Engineer: This site on ribosome-binding factor A from Ichthyocystis mixes exposed hydrophobic side chains with charges of both signs. How does a helical minibinder cover the former while accommodating the latter?

The target is: MRKKGKLVDKGRRCLQVGDQIREEISRVVRLHLNDPRVPPLTITDVRLVPDFLSAKVFFVPFACSIDVERRSEISAALNSASGFIRSHLYQVLRIKNVPALTFFYDDLFDRASHISSLIDKAIASS

The starting binder is: QREEYLREYLSFSSRLAKAYAIFLKKVAEGEISEEEREESEELFREAFKIEKYYYYMYKDAAQ

Computed backbone of the complex, before any changes:
């Protein structure tokens, strides 16, 4: 009986690293980070810097209206845990090097209410 | 709450799609200045990013 050779689909596309990293960071923070300063949140974007040594990680807490002091507290907690998070990513991802992570509050959501109102105005004026 | 985030995503996505369809109709009928067209294109670019983020909030809250 001939063993079935492993023909790896040569056209199989590499998973987009940003999407994979986003999902895994979100999972680690939700399931493994036990820091009371960190509320439920989602990761909205992961941007690799050109040298691939670091990545900017953007987050939004599920709670609405987080003031500036609270945003800074959450960012500091996430950044102090960046080594722990990076270690988990190394264990579960098959990329050769995990970039250093820096966490930022995603301020696009500060504009979401305004953009929503502009969309509604466009609908109403039709 | 997962259900609330799904509702927010669906509401925003539905309104965005309607507004975009109205915009495309105005462009096709020539009822929009070039300046208004460029402003609207930037608005929709931002709005589609926000739609994606609402989806991520729902997806992550589902766990």

Analyst: Its first helix lies along the target's S116 to I123, and its second runs from the target's L118 past F109 toward R22. All structures and binding effects here come from prediction, not laboratory measurement.

Engineer: Take L16P+I22V+K49L. Binder L16 touches the target's I119, I22 its I123 and S126, and K49 its L108.

Analyst: That is computed to be strongly unfavorable, with no reliable placement on the target. Proline may disrupt the first helix, though its effect isn't isolated.

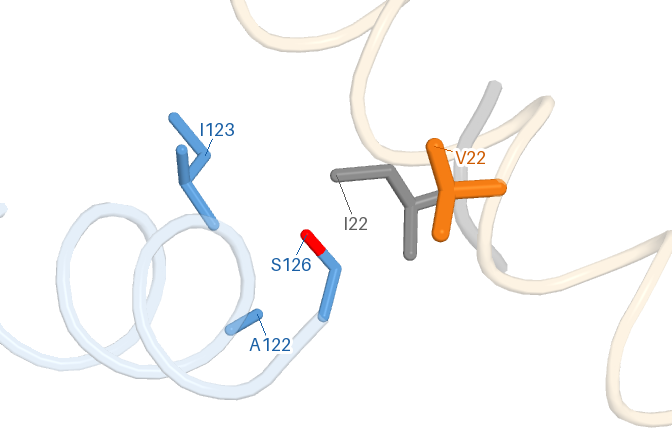
I22V overlaid on the earlier pose near target A122, I123 and S126, with the old side chain gray, the new one orange and target residues blue. These views use one predicted model apiece and draw its polar contacts as dashes; only those that persist from model to model count as bonds in the text.

Engineer: What about R15K+K18I+E46K? Binder R15 hydrogen-bonds to the target's S116, pairs with its D120 and touches its I123. Binder K18 also meets I123, while E46 contacts the target's L108 and pairs with its R111.

Analyst: The combination is computed to be favorable and becomes the incumbent. Binder K15 keeps both polar interactions and reaches target I119, while I18 offers target I123 a nonpolar partner. These may outweigh placing K46, which adds contact with target I115, beside the like-charged R111.

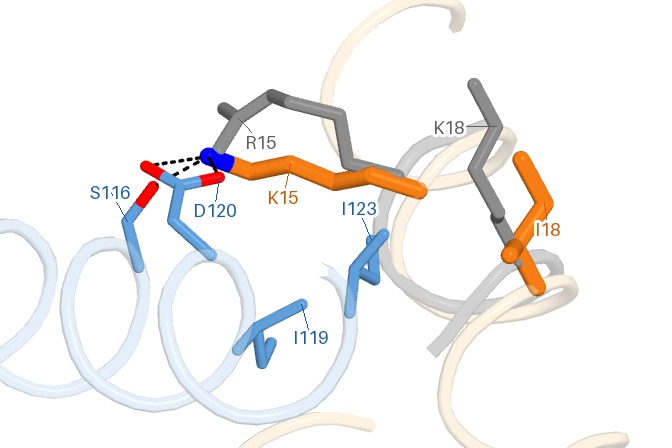
R15K and K18I beside target S116, I119, D120 and I123.

Engineer: And K15E+I22A+K46P? Binder K15 engages the target's S116, I119 and D120, I22 its S126, and K46 its L108 and I115.

Analyst: The effect is computed to be very unfavorable, and no dependable pose emerges. Glutamate could repel target D120, and proline could distort the second helix.

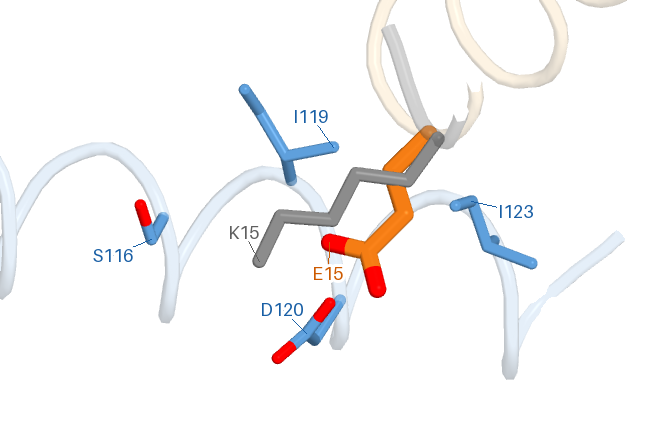
K15E near target S116, I119 and D120.

Engineer: How does L43P fare alone? That leucine rests against the target's I115 and L118.

Analyst: It is computed to be sharply unfavorable. Proline only grazes those residues, probably sacrificing hydrophobic cover as well as a helical backbone hydrogen bond.

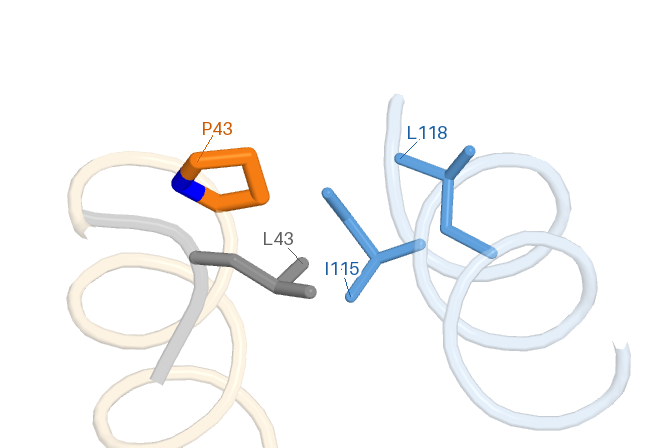
L43P beside target I115 and L118.

Engineer: Suppose the same leucine, against target I115 and L118, undergoes L43K.

Analyst: This too is computed to be strongly unfavorable. Lysine retains target L118 but loses I115, and binder K15 loses its hydrogen bond to target S116. Since lysine suits helices, the patch itself seems to need a nonpolar partner.

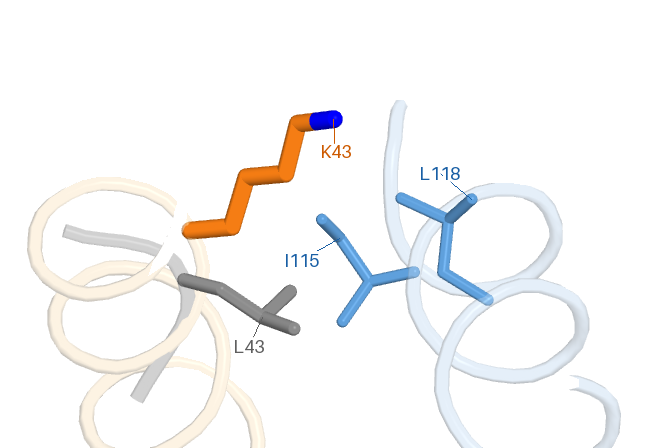
L43K beside target I115 and L118.

Engineer: Consider F12W+A19L+A61I. Binder F12 covers the target's S116 and I119, A19 meets its I123, and A61 skims its F62.

Analyst: Together they are computed to be highly unfavorable. W12 adds target A112 and I115, L19 shifts to target I119, and I61 meets target F62. However, binder L43 loses target I115, so the extra bulk may disturb the existing fit.

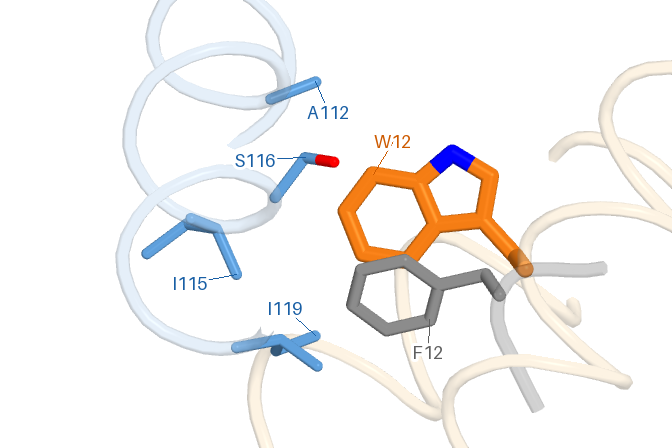
F12W among target A112, I115, S116 and I119.

Engineer: What of Y53H+Y54T+Y56F? Binder Y53 contacts the target's T44, L108 and F109 and hydrogen-bonds to its D106. Binder Y54 touches target F109, and Y56 target R22 and T44.

Analyst: The candidate is computed to be severely unfavorable, and its position is unresolved. Smaller, polar residues at 53 and 54 might cover target F109 poorly.

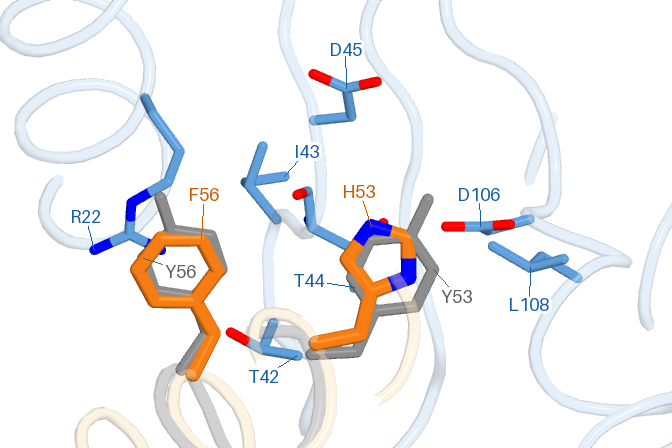
Y53H and Y56F near target R22, T44, D106 and L108.

Engineer: Take Y53N+Y54A+D60Q. Both tyrosines meet the target's F109, while binder D60 pairs with its R22 and hydrogen-bonds to its S26 and T42.

Analyst: This is computed to be unfavorable by a wide margin, without a credible pose. Removing two rings and a charge plausibly weakens both hydrophobic and polar attachment.

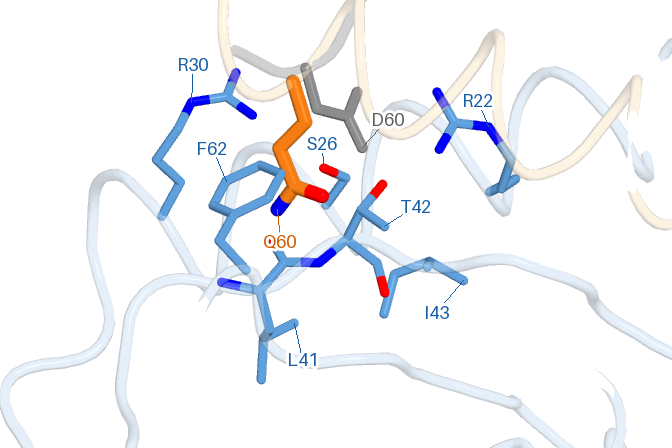
D60Q overlaid on the earlier pose near target R22, S26 and T42.

Engineer: And Y5M+A19W+D60Q? Binder Y5 touches the target's F62, A19 its I123, and D60 its R22, S26 and T42.

Analyst: The result is computed to be strongly unfavorable, again with uncertain placement. Glutamine cannot replace the salt bridge, but crowding by tryptophan could also be responsible.

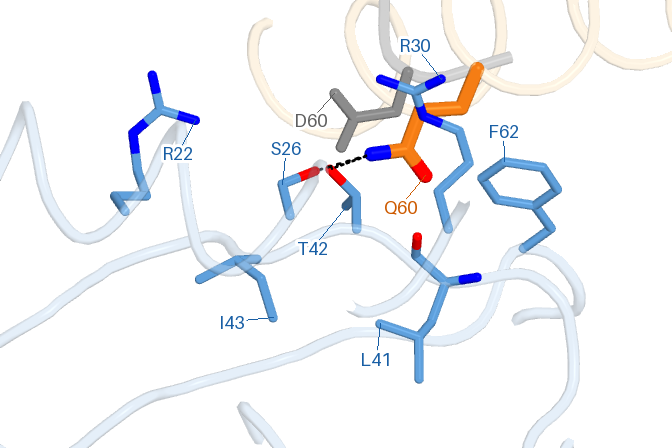
D60Q near target R22, S26 and T42.

Engineer: How about L16Y+Y53N+Y56H? Binder L16 only brushes the target's I119. Binder Y53 spans the target's T44, D106, L108 and F109, and Y56 its R22 and T44.

Analyst: That set is computed to be very unfavorable. The binder shifts, and Y16 finds no consistent partner. N53 loses target D106 and F109, and H56 loses target T44, suggesting that the smaller side chains leave this surface underfilled.

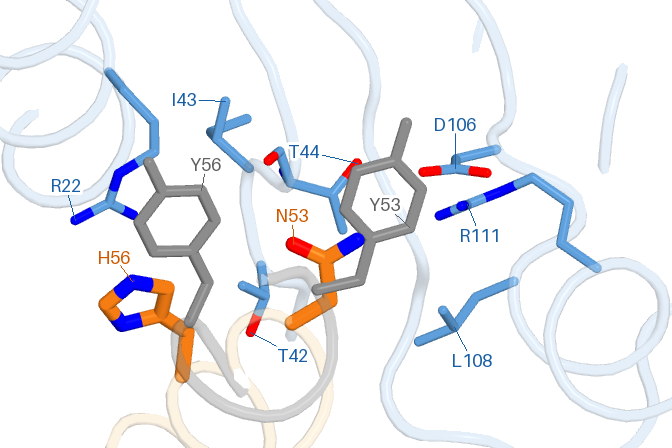
Y53N and Y56H near target R22, T44, D106 and L108.

Engineer: Consider L43T+Y54E+D60L. Binder L43 covers the target's I115 and L118, Y54 meets its F109, and D60 pairs with its R22.

Analyst: It is computed to be heavily unfavorable and yields no trustworthy arrangement. The chemistry looks inverted, with polar groups facing hydrophobic ones and leucine facing a charge.

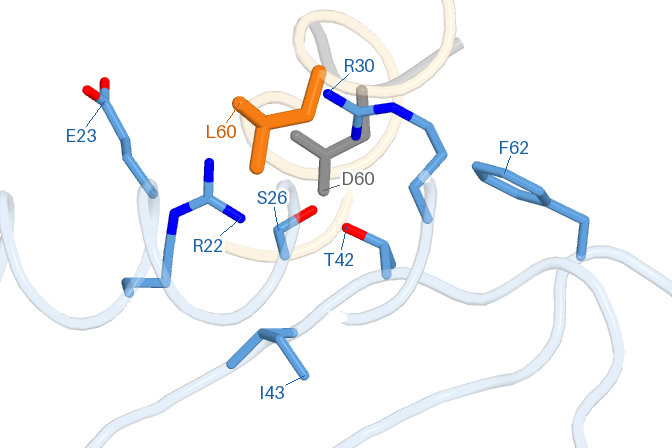
D60L overlaid on the earlier pose near target R22, S26 and T42.

Engineer: What happens with K15E+L43Y+Y53L? Binder K15 pairs with the target's D120, L43 meets its I115 and L118, and Y53 its T44, D106, L108 and F109.

Analyst: The trio is computed to be strongly unfavorable, with no well-defined complex. Charge reversal beside target D120 is one suspect, so neither neutral replacement can be judged separately.

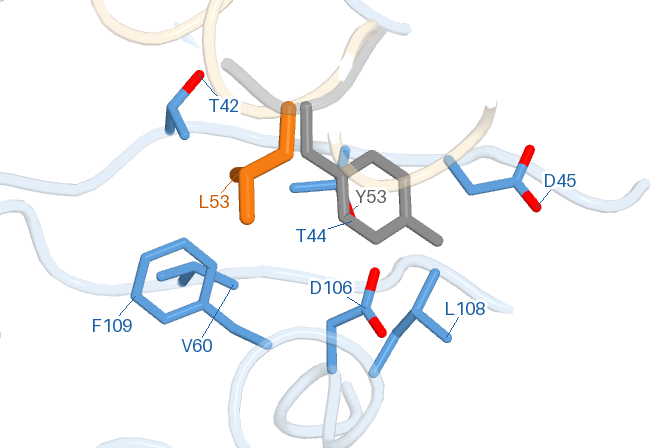
Y53L near target T44, D106, L108 and F109.

Engineer: And Y53M alone? The tyrosine touches the target's T44, L108 and F109 and hydrogen-bonds to its D106.

Analyst: This substitution is computed to be favorable, giving a new incumbent. Methionine contacts all four without the hydrogen bond. Its flexible, nonpolar chain may fit this surface better than a rigid ring.

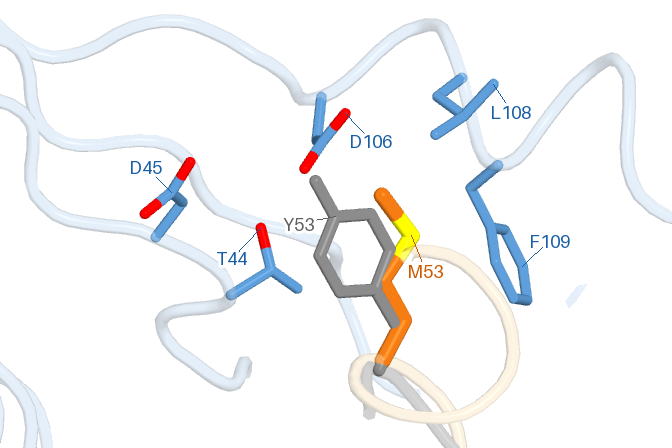
Y53M near target T44, D106, L108 and F109.

Engineer: Take L43F+K46E+I50V. Binder L43 meets the target's I115 and L118, K46 its L108 and I115 near R111, and I50 its L108, A112 and I115.

Analyst: The set is computed to be favorable and carries forward. F43 additionally reaches target I119, E46 restores the salt bridge to target R111, and V50 gives up target I115. Binder F12 now touches that isoleucine, and binder K52 pairs with target D45. Better hydrophobic fit and charge matching could both contribute.

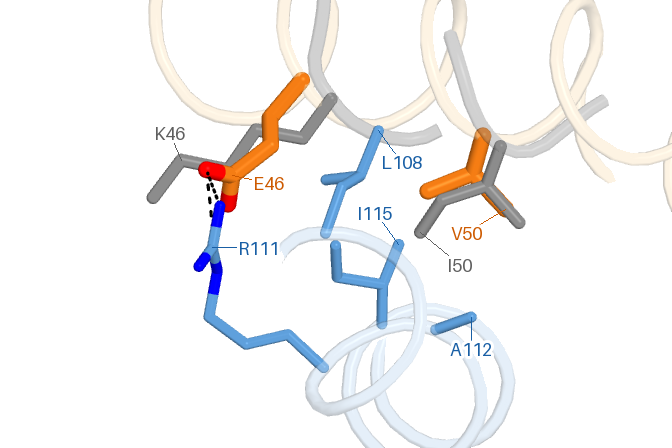
I50V and K46E near target L108, R111, A112 and I115.

Engineer: What about K59R? That lysine lies near the target's R22, another positive charge.

Analyst: It is computed to be about neutral, so the incumbent stays. Arginine pairs with target E23 but remains near R22, and binder K52 loses its bridge to target D45. These changes may cancel.

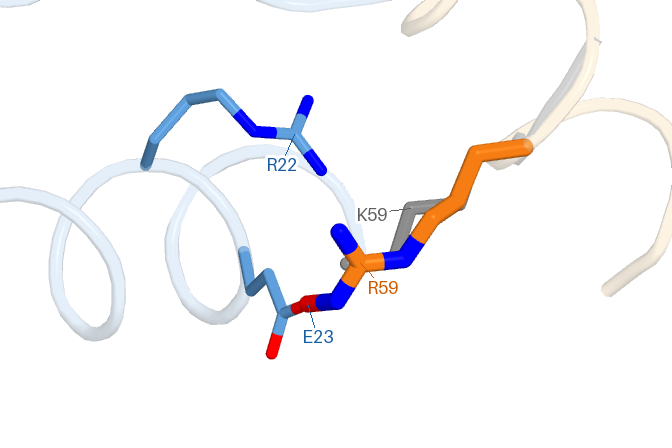
K59R beside target R22 and E23.

Engineer: Consider Y56W+M57Q+D60Y. Binder Y56 contacts the target's R22 and T44, M57 its T42, F62 and F109, and D60 its R22, S26 and T42.

Analyst: Their joint effect is computed to be very unfavorable. W56 merely skims target T42, Q57 keeps only target F62, and Y60 lies against target R30, P40 and F62. Those contacts apparently cannot replace the aspartate's polar network and the lost packing.

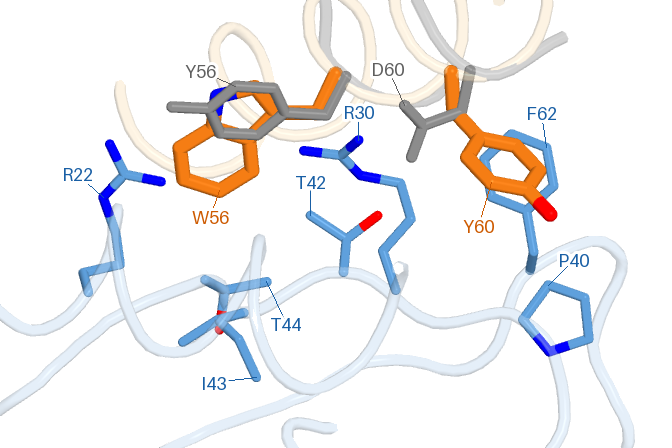
D60Y and Y56W near target R22, R30, T42 and F62, with the old binder overlaid on the new pose.

Engineer: And K15R+M53Y+Y54L? Binder K15 contacts the target's I119, pairs with its D120 and hydrogen-bonds to its S116, backbone included. Binder M53 touches target T44 and F109, while Y54 grazes target A112.

Analyst: This is computed to be strongly unfavorable. R15 keeps the salt bridge but loses the backbone bond and target I119. Y53 adds target L108, and L54 has no lasting partner. The first two substitutions undo parts of earlier gains, though the contacts don't fully explain so large a drop.

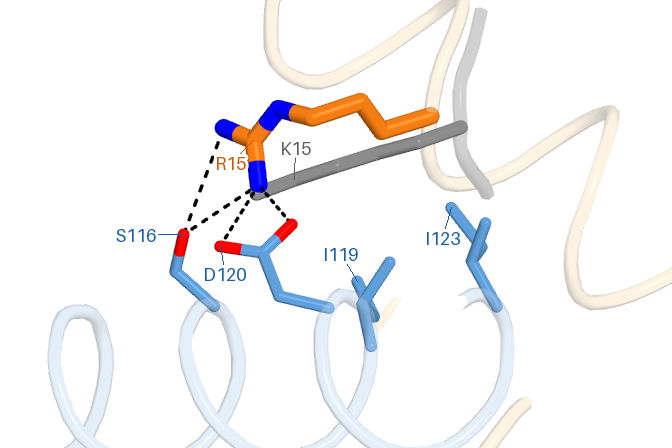
K15R near target S116, I119, D120 and I123.

Engineer: How does K15M+A61L+Q63Y fare? Binder K15 engages the target's S116, I119 and D120, while A61 and Q63 only brush its F62 and R30, respectively.

Analyst: The candidate is computed to be plainly unfavorable. M15 touches only target I123, L61 meets target F62, and Y63 has no stable contact. Losing the lysine's polar interactions probably outweighs the added packing.

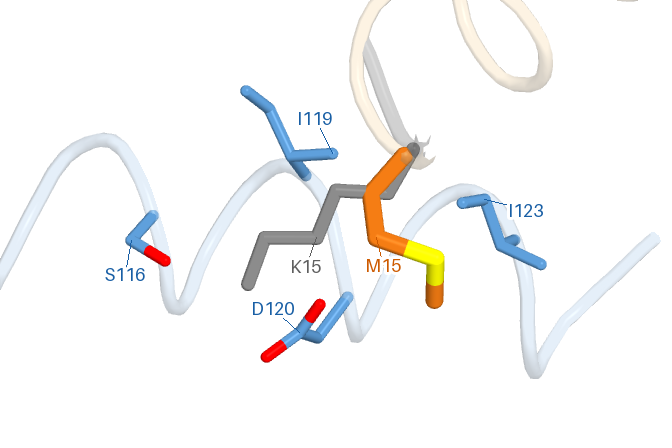
K15M near target S116, D120 and I123.

Engineer: Which design comes out best overall?

Analyst: The incumbent carrying R15K+K18I+L43F+I50V+Y53M, with binder E46 restored. It is computed to be far more favorable than the start, and its interface is confidently predicted.

Its sequence is: QREEYLREYLSFSSKLAIAYAIFLKKVAEGEISEEEREESEEFFREAFKVEKMYYYMYKDAAQ

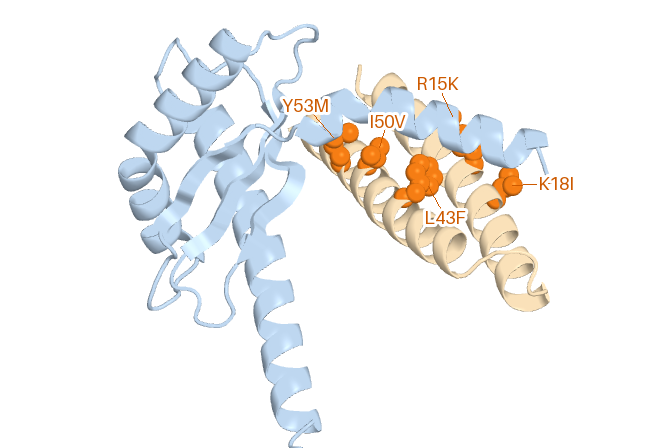
The final complex, with the target pale blue, the binder pale orange and side chains differing from the start as orange spheres.

Engineer: So what does this target want from a binder?

Analyst: The predictions favor hydrophobic cover for its I115, L118 and I119, supplied by binder F12 and F43, with I18 against target I123. Around target L108 and F109 they favor nonpolar side chains such as binder V50, M53 and M57, with Y56 alongside against target T44. Single substitutions give the firmest evidence: methionine over tyrosine at binder 53, and leucine over lysine or proline at 43.

Grouped substitutions suggest matching the surrounding charges: binder K15 to target D120 and S116, binder E46 to target R111, and binder D60 to target R22, S26 and T42. The predictions discourage prolines within the helices, small polar residues over the hydrophobic patches, loss of the charges at binder 15 and 60, and bulk added merely to make more contacts.